Student: The target is the [ribosomal protein bS18]-alanine N-acetyltransferase from Asaia: MTALRIEPARPCHAAVCSAVHEACFPEAERWTRDAFHALLGTPGALGWLSLDGDQPRGLILVRQAGDEAEILTLGVHPACRRQGLARALLDHAVAFLAQRAVEALFLEVSTTNGAALALYACCGFRSCGLRKRYYPDGSDAQVLRHDLTSVIL

The starting binder is a nanobody: QVQLVESGGGLVQPGGSLRLSCAASGFTFDDYIVGWYRQAPGKQRELVARFMPLGGTYYADSVKGRFTISGDNAKNTVYLQMNSLKPEDTAVYYCNAPPFGVFAYRREEDYWGQGTQVTVSS

Here is the predicted structure of the unmutated complex.
Amino acid sequence: MTALRIEPARPCHAAVCSAVHEACFPEAERWTRDAFHALLGTPGALGWLSLDGDQPRGLILVRQAGDEAEILTLGVHPACRRQGLARALLDHAVAFLAQRAVEALFLEVSTTNGAALALYACCGFRSCGLRKRYYPDGSDAQVLRHDLTSVIL
Amino acid sequence: QVQLVESGGGLVQPGGSLRLSCAASGFTFDDYIVGWYRQAPGKQRELVARFMPLGGTYYADSVKGRFTISGDNAKNTVYLQMNSLKPEDTAVYYCNAPPFGVFAYRREEDYWGQGTQVTVSS
């Protein structure tokens, strides 16, 4: 088994990002190649791919605005779950954002997604709000916040 | 400031079709979650269909296979195609556009249209 690498995602990686996202999410929730290309080209967009050799296994995409950032998507290939890849991508993004003087990282997650909620709680995320009936299936979104300022100073 | 305007409602016989439109002015749908809701007399407003800017669509079980949400970015308009209409689809239909993402949500209001009446009756 080759060591997993985490590499920056750029607009030229849109097809790779789309392929990973397609493996992670149902058809109704998939982002298109063109959507990834456009999003990765916007100011403040930051993305990383987890690679096993030349095989993409996971993706995280964040958006930074000043001293805040938000996670837009995080996905790990189903065949590679329970290997810590989601945690590794998240830790990588957190470390990168902390070095850029980002003070808070936000995300939205379904209140019904117990596995993701457990992951984020273990990674220092805490509840800071609720968006009622936010997701397509009508479920609520828990808004989570991770403070990054105490890590550096 | 900003407006959402619904149109395309009307009276239709059971089994008929209508296409609702939601046109935006003052903003573009690119960064918004757009949803169609309906409210029948004496009932609570319920979500019918929704899509997110980068993908993902949702349909209530009561309309799956009959209703289709779509968009036309050039016209800044979102559509709800309603086929095989039933009397229980009778309601005022509203479009709604909350902003996508936590940052925009904290800084912007959700936008609602005034509604368009759909009546399914013989």

How does it sit?

Tutor: Every structure and outcome here is computed, and none is measured. Numbering runs sequentially along each chain, without an antibody scheme. The binder's CDR3 lies against the target's strands, with Val102 and Phe103 meeting target Glu70 and Arg106 forming a salt bridge to target Glu68. In CDR2, Leu54 rests on target Trp31, Ala35 and Leu39. Binder Ile33, Arg50 and Tyr58 engage the target loop carrying Tyr134 and Pro136.

Student: What does R50K+L54H do in CDR2?

Tutor: It scores about level with the parent sequence, which stays. Lys50 keeps the arginine's hydrogen bond to the target's Tyr134 backbone and also reaches Arg133 and Pro136. His54 covers the same patch as leucine and adds a backbone hydrogen bond with target Thr32. The extra contacts bring no net gain.

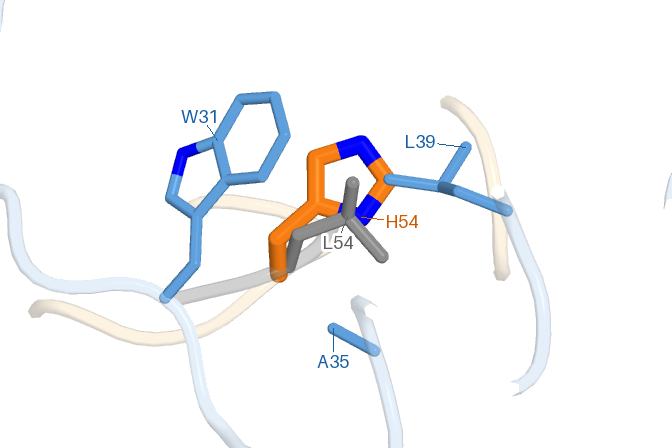
L54H beside target Trp31, Ala35 and Leu39, with the old side chain gray, the new one orange and target residues blue. Here and below, any dashes link polar atoms that lie close in one sampled model; the description keeps to bonds found in a majority of the models.

Student: And I33N, in CDR1?

Tutor: That scores below the parent sequence. Ile33 leans against target Tyr134, whereas the asparagine design cannot be placed reliably. In this setting, a polar amide may not make up for the lost nonpolar contact.

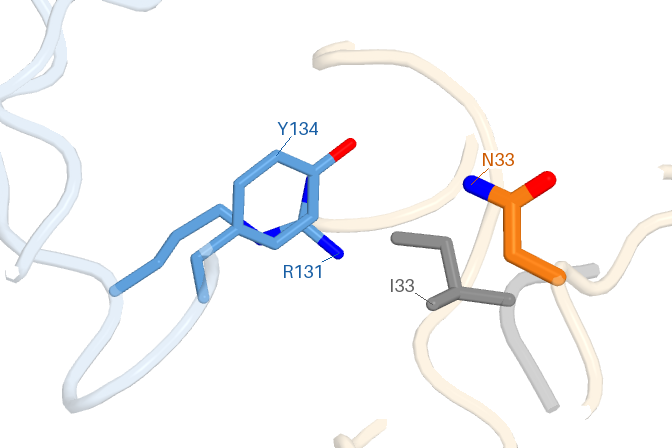
I33N with target Arg131 and Tyr134.

Student: What about Y105R, in CDR3?

Tutor: It scores far below the parent sequence. Tyr105 lies against target Arg131, and the swap leaves the binding mode uncertain. Replacing an aromatic partner for that arginine with another positive charge plausibly costs packing and adds repulsion.

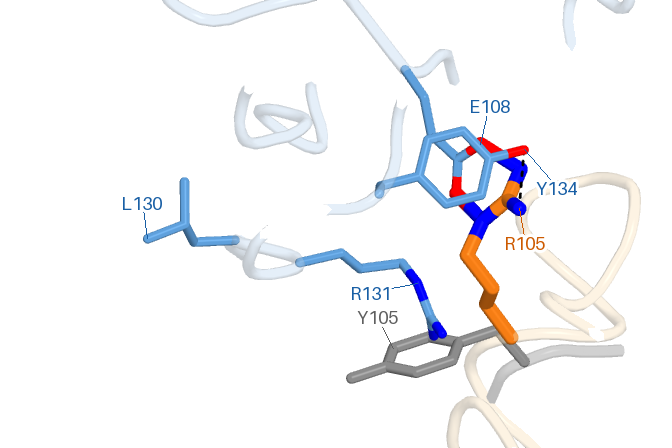
Y105R with target Glu108, Leu130, Arg131 and Tyr134.

Student: How does G56N+Y105T fare?

Tutor: This design also scores far below, with no dependable placement. Gly56 in CDR2 only grazes target Ala28 and Arg30, and asparagine may crowd that loop. Threonine, meanwhile, lacks the ring that meets target Arg131. Either swap could be responsible.

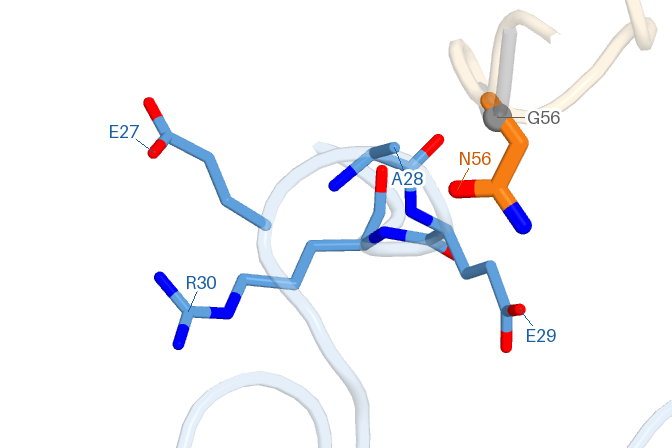
G56N laid onto the parent's pose, with target Glu27, Ala28, Glu29 and Arg30.

Student: What happens with G55S?

Tutor: The design scores far below the parent sequence and has no settled pose. Gly55 merely brushes target Arg30, so contacts don't explain the drop. CDR2 may need a backbone shape here that glycine adopts most easily.

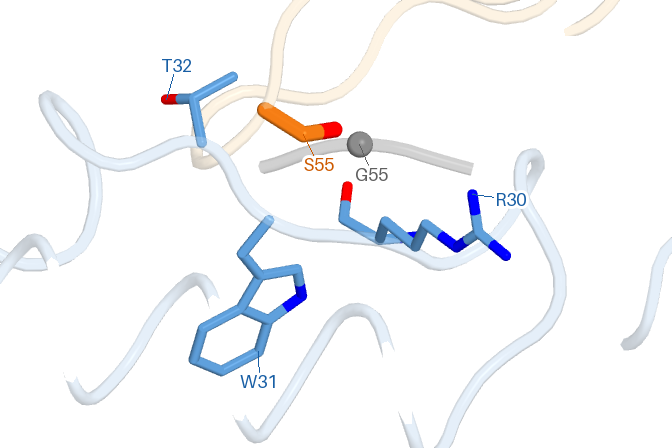
G55S with target Arg30, Trp31 and Thr32.

Student: And F103R+Y105R?

Tutor: Together they score far below, and the complex is no longer predicted with confidence. Phe103 lies across target Ala65, Glu68, Ala69 and Glu70, while Tyr105 meets target Arg131. Both rings are gone, but Y105R is damaging alone, so this says little about position 103.

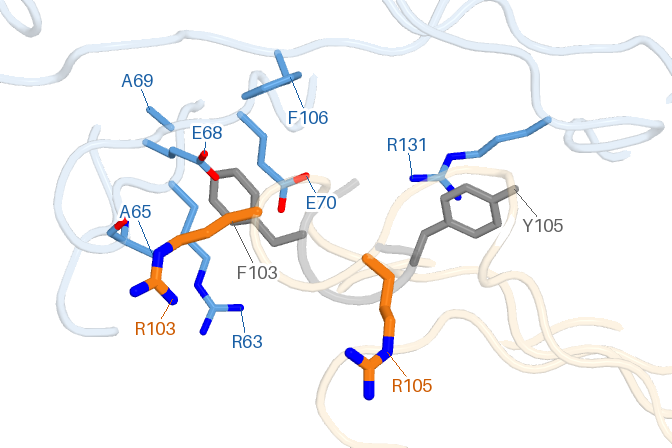
F103R+Y105R with target Arg63, Ala65, Glu68, Ala69, Glu70, Phe106 and Arg131.

Student: Then what about F103S by itself?

Tutor: It scores far below the parent sequence, without a trustworthy pose. Serine is probably too small to cover the target surface from Ala65 to Glu70. Even between glutamates, a broad ring can find good packing on backbone and side-chain carbons.

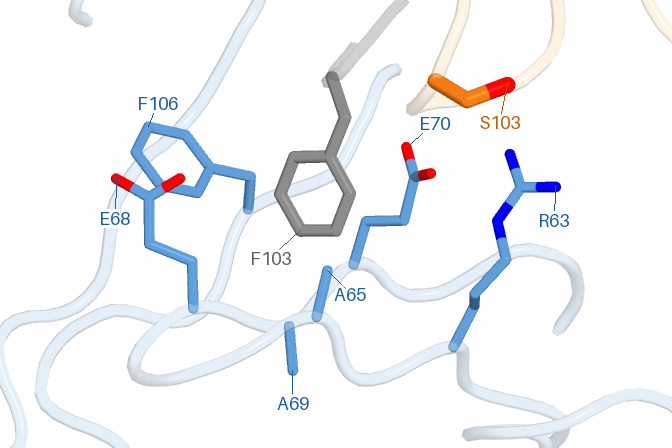
F103S laid onto the parent's pose, with target Arg63, Ala65, Glu68, Ala69, Glu70 and Phe106.

Student: How about F100L+R106G, both in CDR3?

Tutor: That pair scores far below too, leaving the placement unresolved. In the parent sequence, Phe100 touches target Leu72, and Arg106 pairs with target Glu68 while resting on target Phe106. Leucine stays hydrophobic, but glycine offers neither charge nor reach. I suspect the lost salt bridge, though neither swap is isolated.

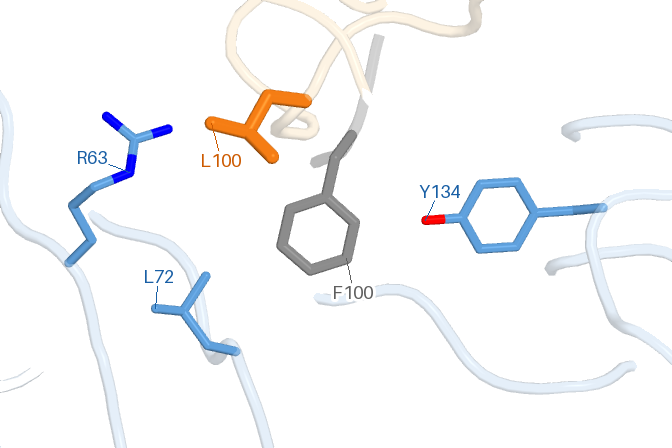
F100L with target Arg63, Leu72 and Tyr134.

Student: What does Y58F change in CDR2?

Tutor: It scores roughly even with the parent sequence and is not carried forward. Tyr58 sits against target Pro136, while Phe58 meets target Glu27 and Ala28 instead. The hydroxyl seems dispensable, with the ring finding other partners.

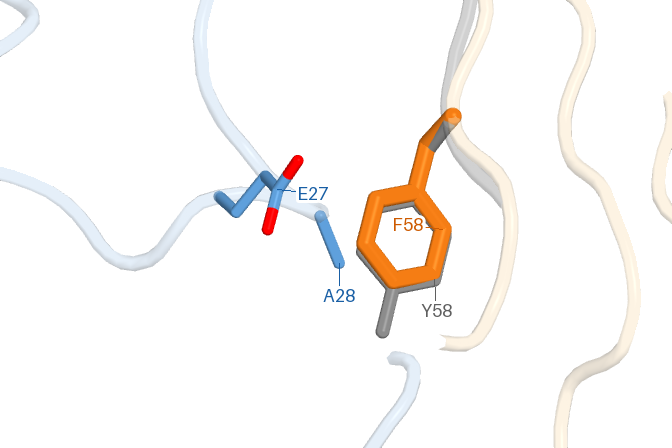
Y58F with target Glu27 and Ala28, the old binder laid onto the new pose.

Student: And L54I+F103R?

Tutor: This scores far below, and no reliable arrangement emerges. Isoleucine branches closer to the backbone than leucine, which could alter the fit against target Trp31, Ala35 and Leu39. Arginine removes the ring at 103. Given the serine result, that is the likelier cause, but the two effects cannot be separated.

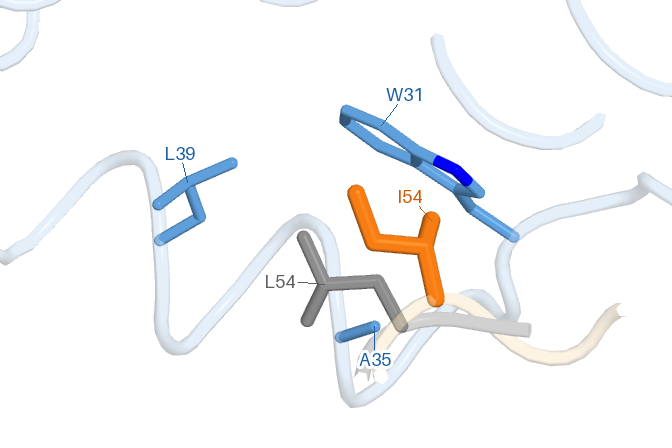
L54I laid onto the parent's pose, with target Trp31, Ala35 and Leu39.

Student: What about L54F?

Tutor: It scores above the parent sequence and takes its place. Phe54 keeps leucine's contacts with target Trp31, Ala35 and Leu39 and adds a backbone hydrogen bond with target Thr32. Elsewhere, binder Phe103 gains contact with target Arg63 and a backbone hydrogen bond to target Glu70. His54 makes the Thr32 bond too, so the advantage more likely comes from a large nonpolar ring filling this hydrophobic patch.

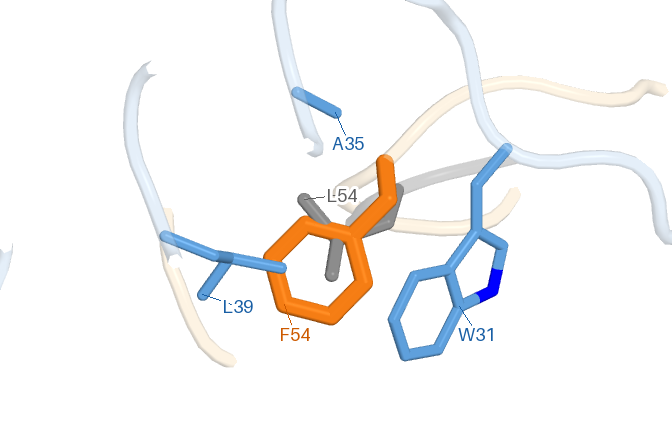
L54F with target Trp31, Ala35 and Leu39.

Student: On that new parent, how does I33N+M52N do?

Tutor: It scores above, and both swaps are carried forward. Asn33 hydrogen-bonds to target Tyr134, where isoleucine simply packed. In CDR2, Met52 skims target Ala28, and Asn52 lightly touches Glu29 and Trp31 as well. Binder Phe103 gives up its contact with target Arg63. Since I33N alone hurts the starting design, its effect appears to depend on context, perhaps Asn52, Phe54 or both. Neither new swap can take sole credit.

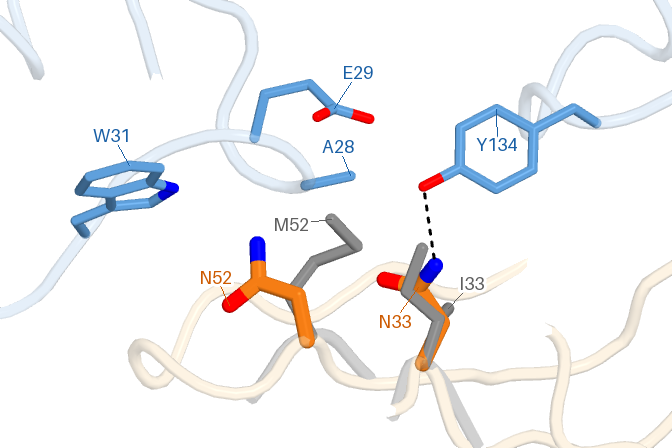
I33N+M52N with target Ala28, Glu29, Trp31 and Tyr134.

Student: What follows from F54R?

Tutor: The design scores below the parent sequence. Arg54 still reaches target Trp31, Ala35 and Leu39, but retains only the backbone-to-backbone hydrogen bond with target Thr32, losing a further bond that Phe54 makes to it in this parent. A flexible, charged side chain probably suits that oily surface less well.

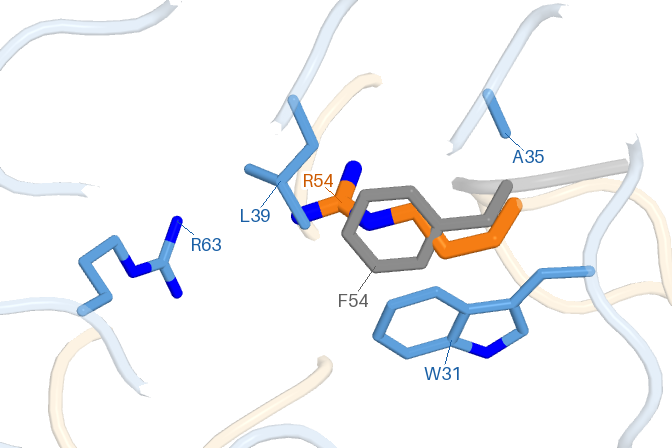
F54R with target Trp31, Ala35, Leu39 and Arg63.

Student: And F103N?

Tutor: That one scores far below, with its position on the target in doubt. Phe103 provides both packing and the backbone hydrogen bond to target Glu70. Asparagine could make the same backbone bond, so the missing ring is the probable cause, as with serine.

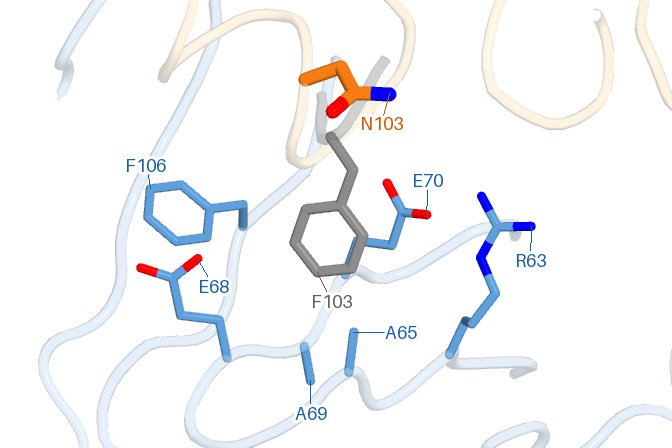
F103N with target Arg63, Ala65, Glu68, Ala69, Glu70 and Phe106.

Student: How does G56L fare?

Tutor: It scores far below the parent sequence and cannot be docked with confidence. In this parent, Gly56 forms a backbone hydrogen bond with target Arg30. Leucine may be too bulky for such a close approach.

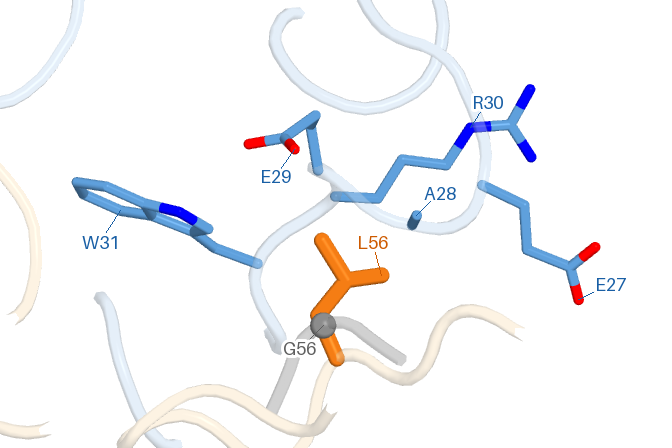
G56L laid onto the parent's pose, with target Glu27, Ala28, Glu29, Arg30 and Trp31.

Student: And G56A?

Tutor: It scores far above and becomes the parent sequence. The backbone bond to target Arg30 gives way to Ala56 nestling against target Glu29. A methyl group may fit where leucine, and possibly asparagine, cannot, and may also steady the loop. That single contact hardly explains so large a gain.

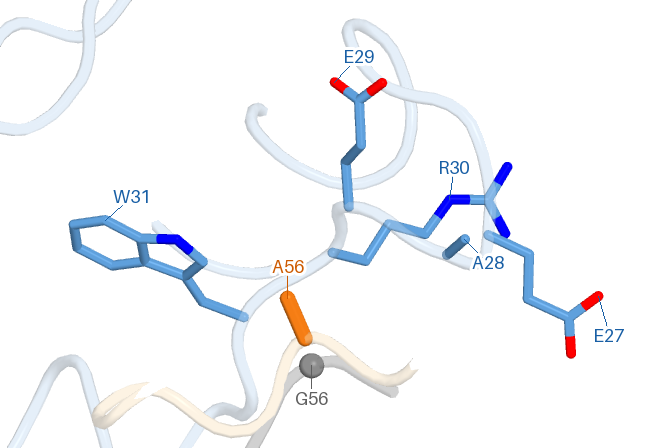
G56A with target Glu27, Ala28, Glu29, Arg30 and Trp31.

Student: Which design is best overall?

Tutor: The one carrying I33N+M52N+L54F+G56A: QVQLVESGGGLVQPGGSLRLSCAASGFTFDDYNVGWYRQAPGKQRELVARFNPFGATYYADSVKGRFTISGDNAKNTVYLQMNSLKPEDTAVYYCNAPPFGVFAYRREEDYWGQGTQVTVSS

It scores far above the start, and its predicted interface is confident. It also shows binder Asp31 in a salt bridge with target Arg63, framework Leu47 against target Pro136, and a backbone hydrogen bond between binder Thr57 and target Ala28.

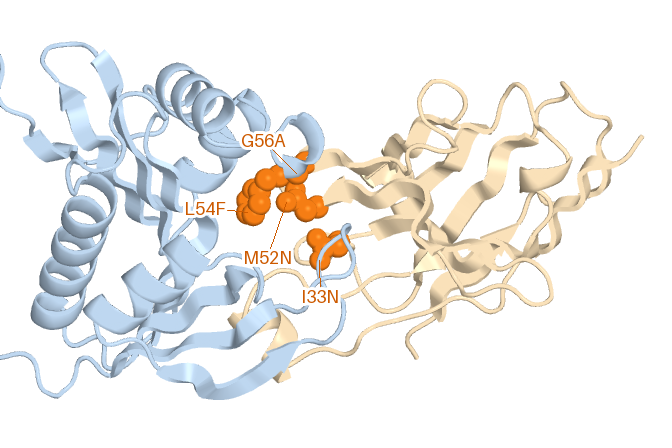
The final complex, with the target pale blue, the binder pale orange and side chains that differ from the start as orange spheres.

Student: So what does this target want from a binder?

Tutor: The predictions favor keeping the CDR3 core: Phe103 over the target's Ala65 to Glu70 stretch, Tyr105 against target Arg131, and probably Arg106 paired with target Glu68. Binder Val102 and Pro99 add backbone hydrogen bonds, though neither is varied here.

In CDR2, they favor a nonpolar aromatic at 54 for the target's Trp31 patch, glycine at 55 and alanine at 56, while either tyrosine or phenylalanine serves at 58. Asn33 suits target Tyr134 when accompanied by Asn52 and Phe54. The swaps to avoid are small polar residues at 103, arginine at 54 or 105, serine at 55 and a bulky side chain at 56.